# Side-chain swaps in a minibinder against a bacterial helix-turn-helix protein

The starting design was a helical minibinder of 84 residues, modelled against a largely helical patch of a bacterial helix-turn-helix domain-containing protein.

Target sequence: MPTSIITTDDLREFKMELLDDIKKLLTNQSKGKLKKYLKSSEVMDLLQVSPGTLQNLRINGTLPYTKVGGIIYYDTEEIQKVMEANRVQHGLNS

Starting design: PSFAEAVARLPEAIRDDVKEIAMRVMDELNAHRIARGLPLYSPEELDAAVIAMVPSVAGASSRDERYRRSRRFLKRLLGDDLPD

The binder's second helix supplied most of the interface. At one end, its D16, K19 and E20 gathered around target S41. In the middle, its M23 and M26 lay against target P51 and Q55, and farther along its D27 paired with target R58. From the third helix, binder P43, L46 and D47 met the target between S50 and N56. Binder F3, in the first helix, touched target P51, and binder L40, in a loop, touched target I59.

Every structure and outcome here is an in silico prediction from a model of the interface, and none was measured. Each step applied one or two swaps to the parent, meaning the best design up to that point.

## Step 1: E20Y

Binder E20 rested against target K39, S40 and S41, hydrogen-bonding to the backbone of both serines and to the S41 side chain. With E20Y, predicted binding weakened sharply.

The variant could not be placed reliably on the target. A carboxylate is well suited to accepting hydrogen bonds from backbone amides at the start of a helix, and a bulky, neutral tyrosine probably could not take over that role.

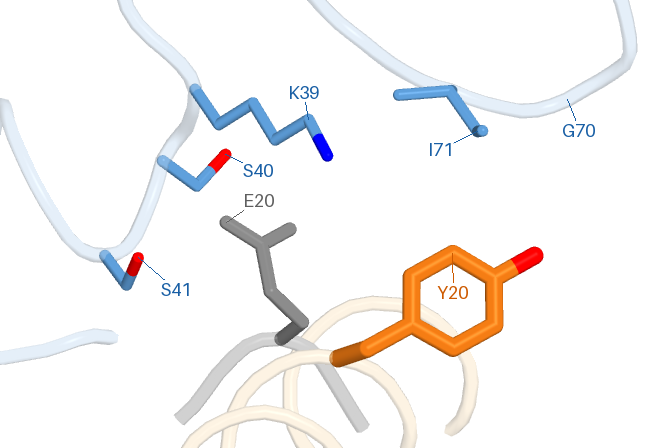
E20Y beside target K39, S40 and S41, with the old side chain in gray, the new one in orange and target residues in blue. Throughout, dashed lines are the polar contacts of just the one model drawn; a bond that most other predictions lack is treated as absent in the text.

## Step 2: E20Q+M23Y

Glutamine replaced the serine-binding E20, and tyrosine replaced binder M23, which nestled among target S40, M44, P51, L54 and Q55. Computed against the parent, the pair was negative for binding.

No dependable pose emerged. Glutamine keeps glutamate's shape without its charge, and tyrosine is broader and stiffer than methionine, so either swap could have contributed.

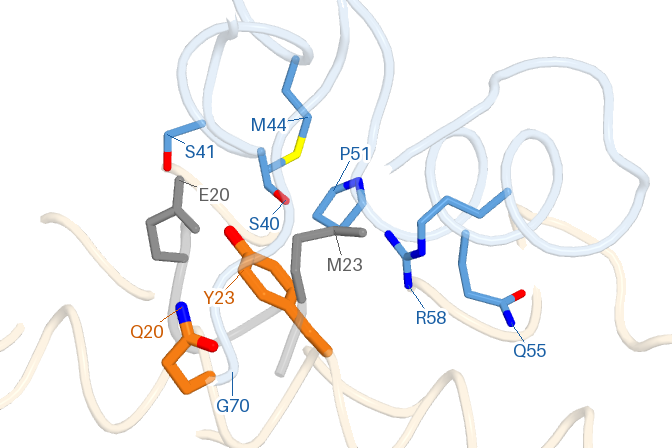
E20Q+M23Y, with target S40, S41, M44, P51, Q55 and R58.

## Step 3: E20Y+M26Q

Tyrosine at position 20 was paired with a swap of binder M26, which touched target P51, G52 and Q55 and bonded to Q55 through its backbone. Versus the parent, E20Y+M26Q was predicted to bind far worse.

The binder's placement was again uncertain. E20Y had caused a large loss alone, so this step says little about glutamine at position 26.

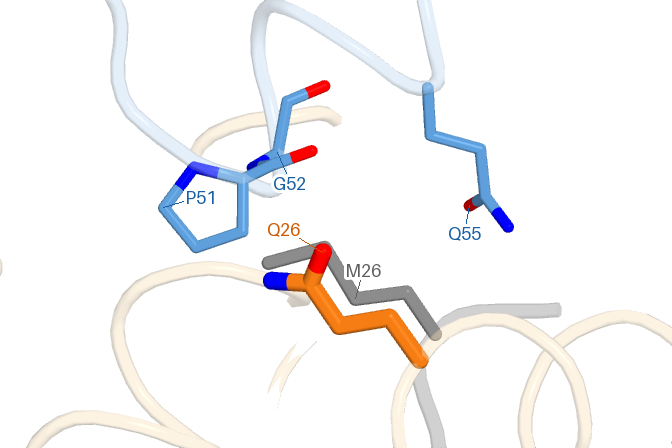
M26Q near target P51, G52 and Q55.

## Step 4: E20T+D47Y

Both swaps removed a binder carboxylate: E20, at the target's S40 and S41, and D47, which hydrogen-bonded to target S50 and the backbone of G52. With E20T+D47Y, modelled binding fell steeply.

There was no trustworthy pose to inspect. Threonine may be too short to reach glutamate's partners and tyrosine too large for aspartate's place, but their effects were not separated.

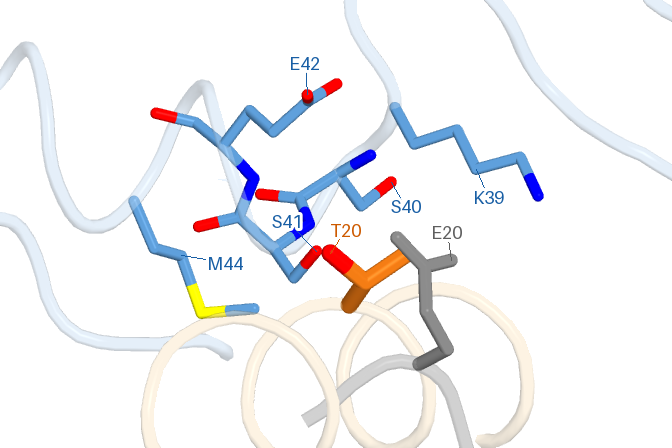
E20T, laid onto the parent's pose, with target K39, S40, S41, E42 and M44.

## Step 5: F3W

Binder F3 leaned on target P51 from the first helix. The computed comparison of F3W with the parent was positive for binding, and the swap was carried forward.

W3 still lay against P51, although the backbone bond from binder M26 to target Q55 disappeared. Proline rings stack well on aromatic faces, and the broader indole probably covered this one more fully.

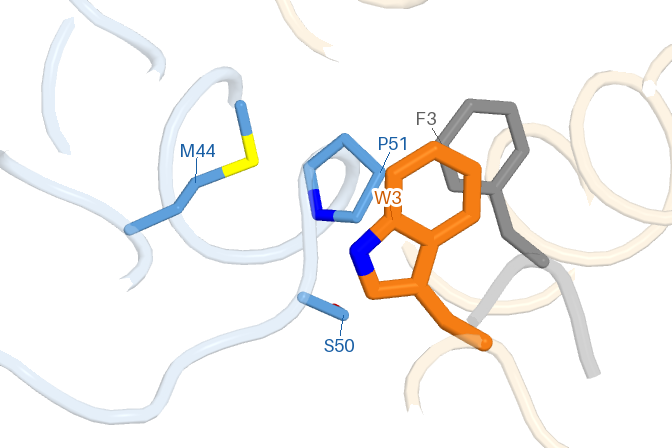
F3W with target M44, S50 and P51.

## Step 6: N30Q+L38K

Binder N30 only grazed target Q55 and I59, while binder L38 sat in a loop without lasting target contact. Versus the parent, N30Q+L38K was predicted to bind better, and both swaps were kept.

Q30 hydrogen-bonded to target Q55 and settled against Q55 and I59, whereas K38 stayed out of the interface. Binder M26 regained its backbone bond to Q55, and binder L46 lost touch with that residue. Glutamine's extra methylene plausibly brought the amide within reach, though neither swap was tested alone.

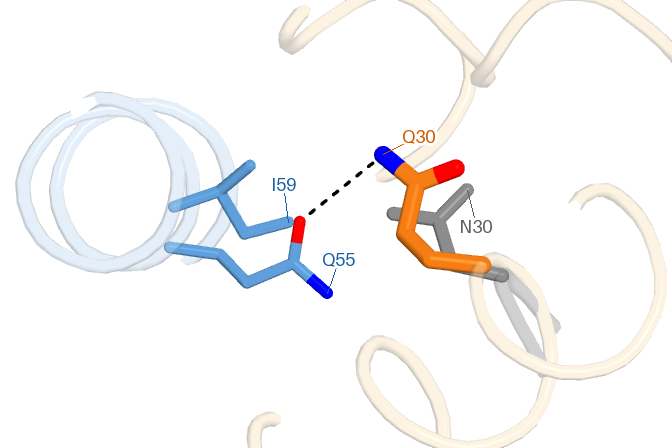
N30Q beside target Q55 and I59.

## Step 7: M23Y

Tyrosine now replaced binder M23 as a lone swap, in the space bordered by target S40, M44, P51, L54 and Q55. With M23Y, predicted binding weakened greatly.

Y23 formed hydrogen bonds to target R58 and Y74 but gave up M44. Its neighbors suffered too: binder D16 left target S41, binder K19 left target M44, and binder D27 lost its bond to target Q55. The rigid ring seems to have unsettled a site to which flexible methionine could mold itself.

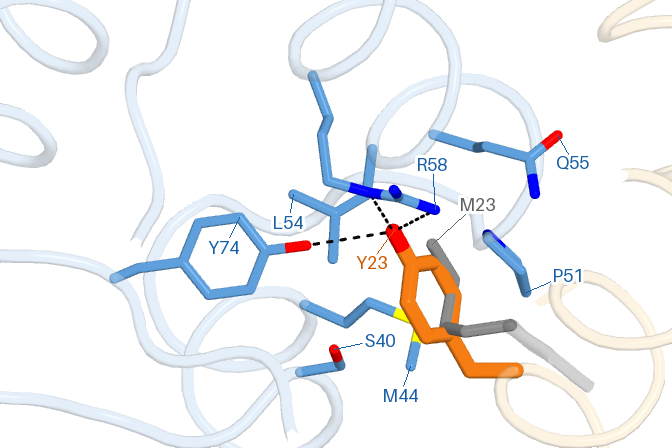
M23Y among target S40, M44, P51, L54, Q55, R58 and Y74.

## Step 8: D47Y

Binder D47, bonded to target S50 and the G52 backbone, became tyrosine with E20 left intact. Computed against the parent, D47Y was strongly negative for binding.

The complex had no well-defined arrangement. A short carboxylate can tuck against the start of the target helix at P51 and G52, where an aromatic ring would likely crowd the backbone and forfeit the hydrogen bonds.

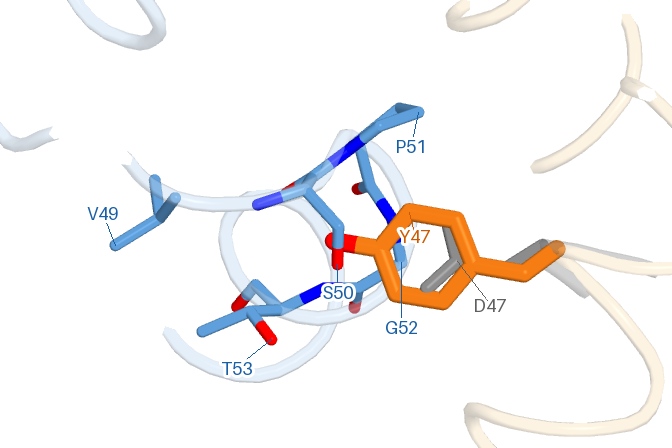
D47Y, laid onto the parent's pose, with target V49 through T53.

## Step 9: A35E

Binder A35, in the second helix, had no persistent contact with the target. Versus the parent, A35E was expected to bind better, and it joined F3W, N30Q and L38K in the new parent.

E35 made no persistent contact either, although binder V50 now met target P51. The contacts offer no clear explanation of how this swap helped.

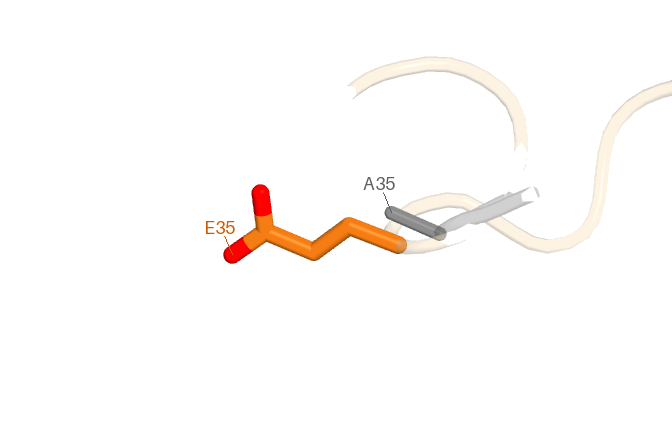
A35E, with no target residue close enough to be drawn.

## Step 10: D27N

Binder D27 hydrogen-bonded to target Q55 and formed a salt bridge with target R58. With D27N, modelled binding dropped sharply.

N27 hydrogen-bonded to both partners but could not supply the charge pairing. Binder M26 and Q30 picked up target G52 and I59, respectively, while binder V50 lost target P51. Because asparagine and aspartate are nearly the same size, the missing charge is the likeliest cause.

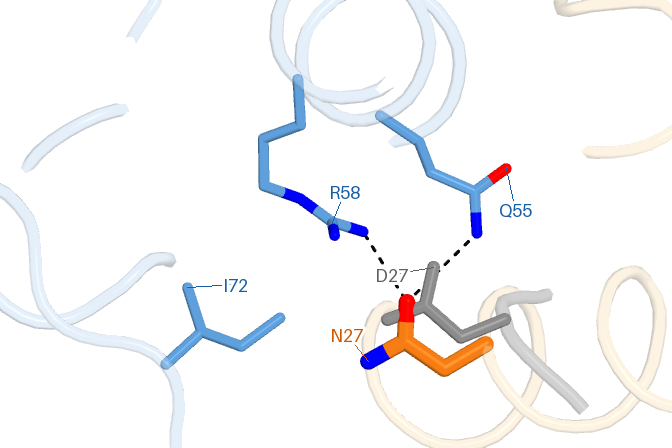
D27N with target Q55, R58 and I72.

## Step 11: D16E+M23Y

Binder D16 touched target S41 and lay near the like-charged target D45. It was lengthened to glutamate, while the central M23 became tyrosine. The computed outcome of D16E+M23Y against the parent was negative for binding.

E16 scarcely reached S41. Y23 lay against target S40 and M44 and bonded to S41, leaving P51, L54 and Q55. Binder D27 gained a salt bridge to target K67, but binder K19 and E20 lost packing against target M44 and S40, respectively. Tyrosine again appeared unable to fill methionine's whole site.

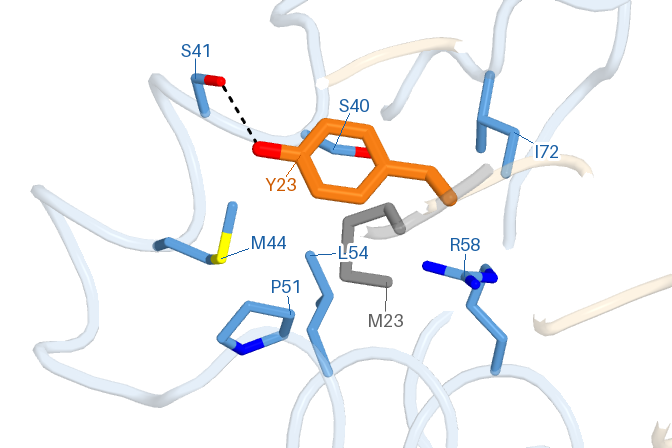
M23Y with target S40, S41, M44, P51, L54, R58 and I72.

## Step 12: M26R

In this parent, binder M26 lay against target P51 and Q55, with its backbone bonded to Q55. Versus the parent, M26R was predicted to bind much worse.

No reliable pose was found. Arginine probably put a charged group that needs water or a partner into a close-packed spot beside proline.

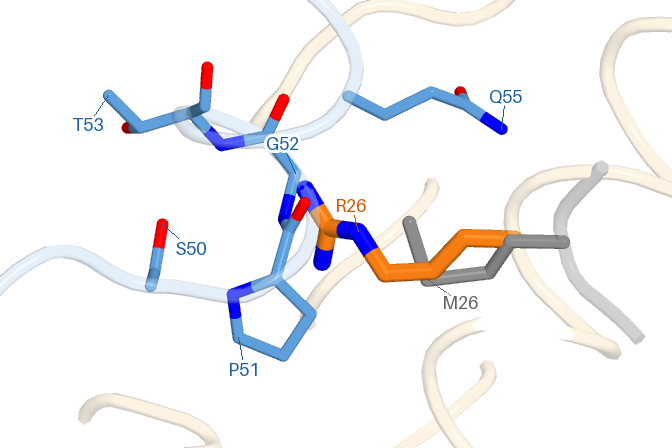
M26R, laid onto the parent's pose, with target S50, P51, G52, T53 and Q55.

## Step 13: W3I+Q30M

Binder W3 by now covered target M44 as well as P51, and binder Q30 touched and hydrogen-bonded to target Q55. With W3I+Q30M, predicted binding weakened greatly.

I3 reached only P51, and M30 touched target Q55 and I59 without a hydrogen bond. Binder L46 gained contact with target G52 and Q55, but binder M26 and D27 lost their bonds to Q55, and D27 lost its bridge to target R58. Losing the aromatic face, the amide or both may have shifted the helix.

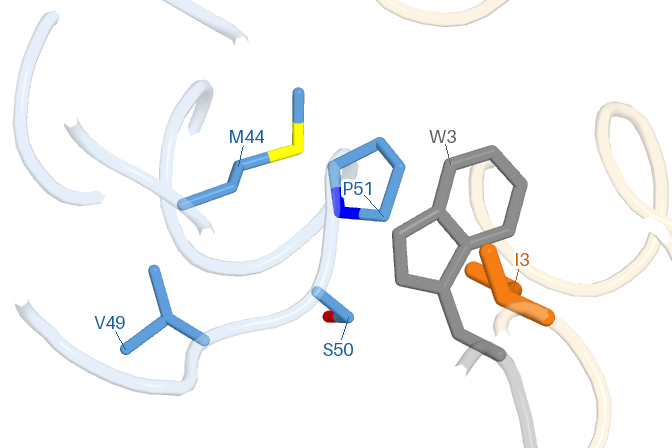
W3I near target M44, V49, S50 and P51.

## Step 14: D16N+D27W

These swaps neutralized binder D16, beside target S41 and D45, and binder D27, the partner of target Q55 and R58. Computed against the parent, D16N+D27W was strongly negative for binding.

N16 kept S41 without the like-charge pairing. W27 spread across target R58, Y65, K67 and I72 but made none of aspartate's polar bonds, and binder Q30 lost its bond to target Q55. As with D27N, the lost salt bridge is a plausible cause, though D16N may have shared in the effect.

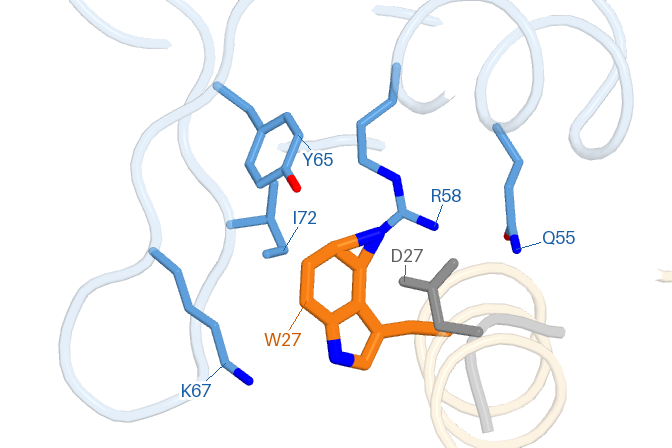
D27W with target Q55, R58, Y65, K67 and I72.

## Step 15: E20I+D47Q

Binder E20 and D47, which held the target backbone at S40 and S41 and at G52, became isoleucine and glutamine. Versus the parent, the pair was expected to bind far worse.

The variant found no convincing position on the target. Isoleucine's side chain cannot hydrogen-bond, and glutamine is neutral and longer than aspartate, so both attachments may have been compromised.

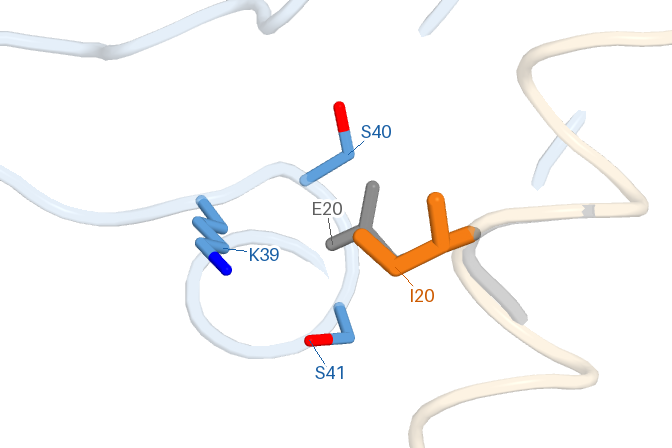
E20I, laid onto the parent's pose, with target K39, S40 and S41.

## Step 16: D16L

Leucine replaced binder D16, which touched target S41 and sat close to the negative charge of target D45. With D16L, modelled binding weakened.

L16 only brushed S41, and binder E20 lost its packing against target S40. Any relief from charge repulsion was apparently outweighed by a looser fit at this polar edge.

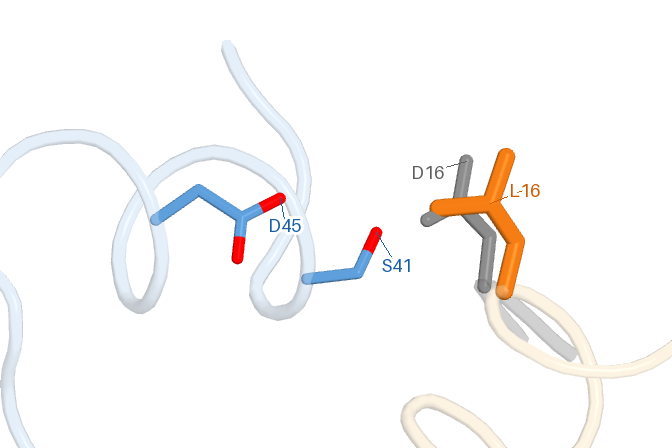
D16L beside target S41 and D45.

## Step 17: M23Y

Binder M23, still among target S40, M44, P51, L54 and Q55, was swapped for tyrosine in the parent that now carried A35E. The computed outcome against that parent was strongly negative for binding.

Y23 bonded to target R58 and Y74 and reached I72, and binder D27 gained a bridge to target K67. Yet Y23 missed M44, and binder D16, K19 and D27 lost the same contacts as in step 7. The added interactions seemingly could not repay that disruption.

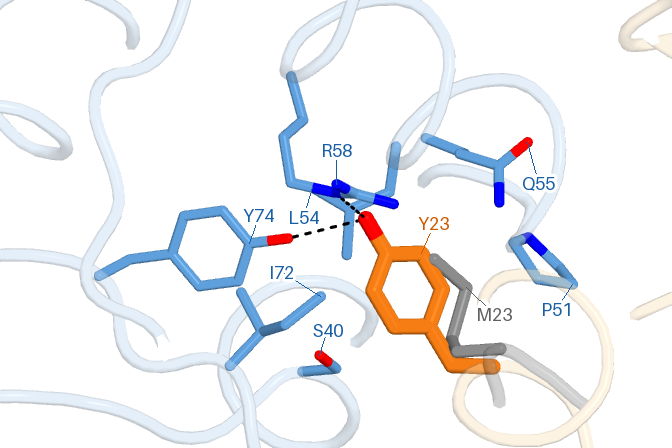
M23Y among target S40, P51, L54, Q55, R58, I72 and Y74.

## Step 18: K19R

Binder K19 ran along target S41 and M44 and formed a salt bridge with target D45. Versus the parent, K19R was predicted to bind much worse.

R19 kept the charge but lost the bridge and merely skimmed S41. Binder D16 moved away from target S41 and D45, and binder E20 lost its packing against target S40. The wide, flat guanidinium group probably did not fit where the slender lysine had.

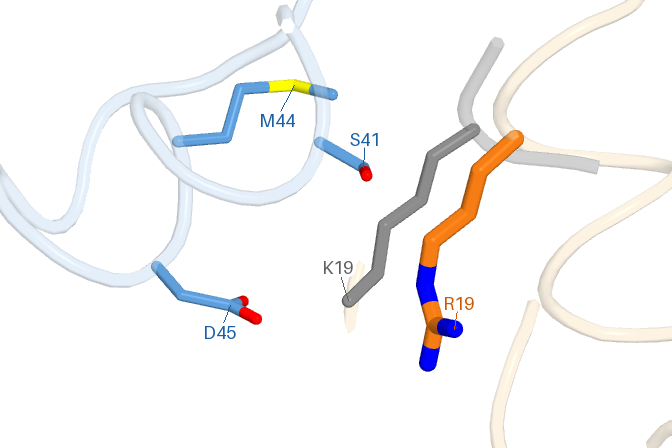
K19R with target S41, M44 and D45.

## Step 19: E20Y+D47T

Tyrosine replaced binder E20 at target K39, S40 and S41, and threonine replaced binder D47 at target S50 and G52. With E20Y+D47T, predicted binding fell steeply.

The pose was unresolved, as in every variant that altered either carboxylate. Hydroxyl groups were apparently poor substitutes, although E20Y alone could account for the loss.

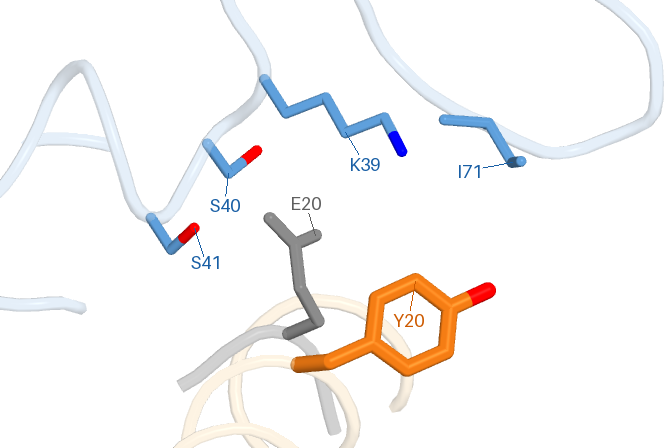
E20Y near target K39, S40, S41 and I71.

## The final design: F3W+N30Q+A35E+L38K

The best design was the parent established in step 9. It was predicted to bind far better than the start, and its interface was modelled with confidence.

Final design: PSWAEAVARLPEAIRDDVKEIAMRVMDELQAHRIERGKPLYSPEELDAAVIAMVPSVAGASSRDERYRRSRRFLKRLLGDDLPD

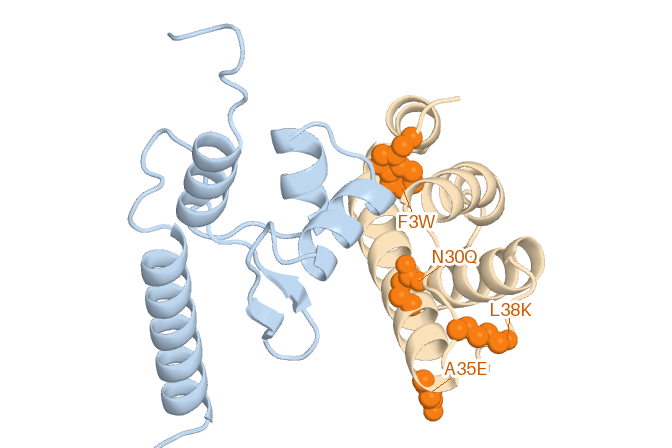
The whole final complex, with the target in pale blue, the binder in pale orange and the side chains of F3W, N30Q, A35E and L38K as orange spheres.

## What this target wants from a binder

The predictions favor carboxylates where the target offers its backbone: glutamate at binder position 20 for target S40 and S41, and aspartate at position 47 for target S50 and G52. They also favor specific charged partners, with lysine at binder 19 facing target D45 and aspartate at binder 27 facing target R58. Aspartate at binder 16 was preferred to leucine despite the nearby like charge.

Around target M44 and P51, the predictions favor flexible, nonpolar methionines at binder 23 and 26 and a broad aromatic at binder 3. Glutamine at binder 30 suits target Q55, though its predicted gain came together with L38K. Binder K38 and E35 were retained without any steady target contact.

The swaps to avoid, by these predictions, are tyrosine at binder 20, 23 or 47, arginine at 19 or 26, and a neutral residue at 27. Even conservative swaps were costly at the salt bridges, and new contacts from larger side chains did not compensate for disturbing the existing ones.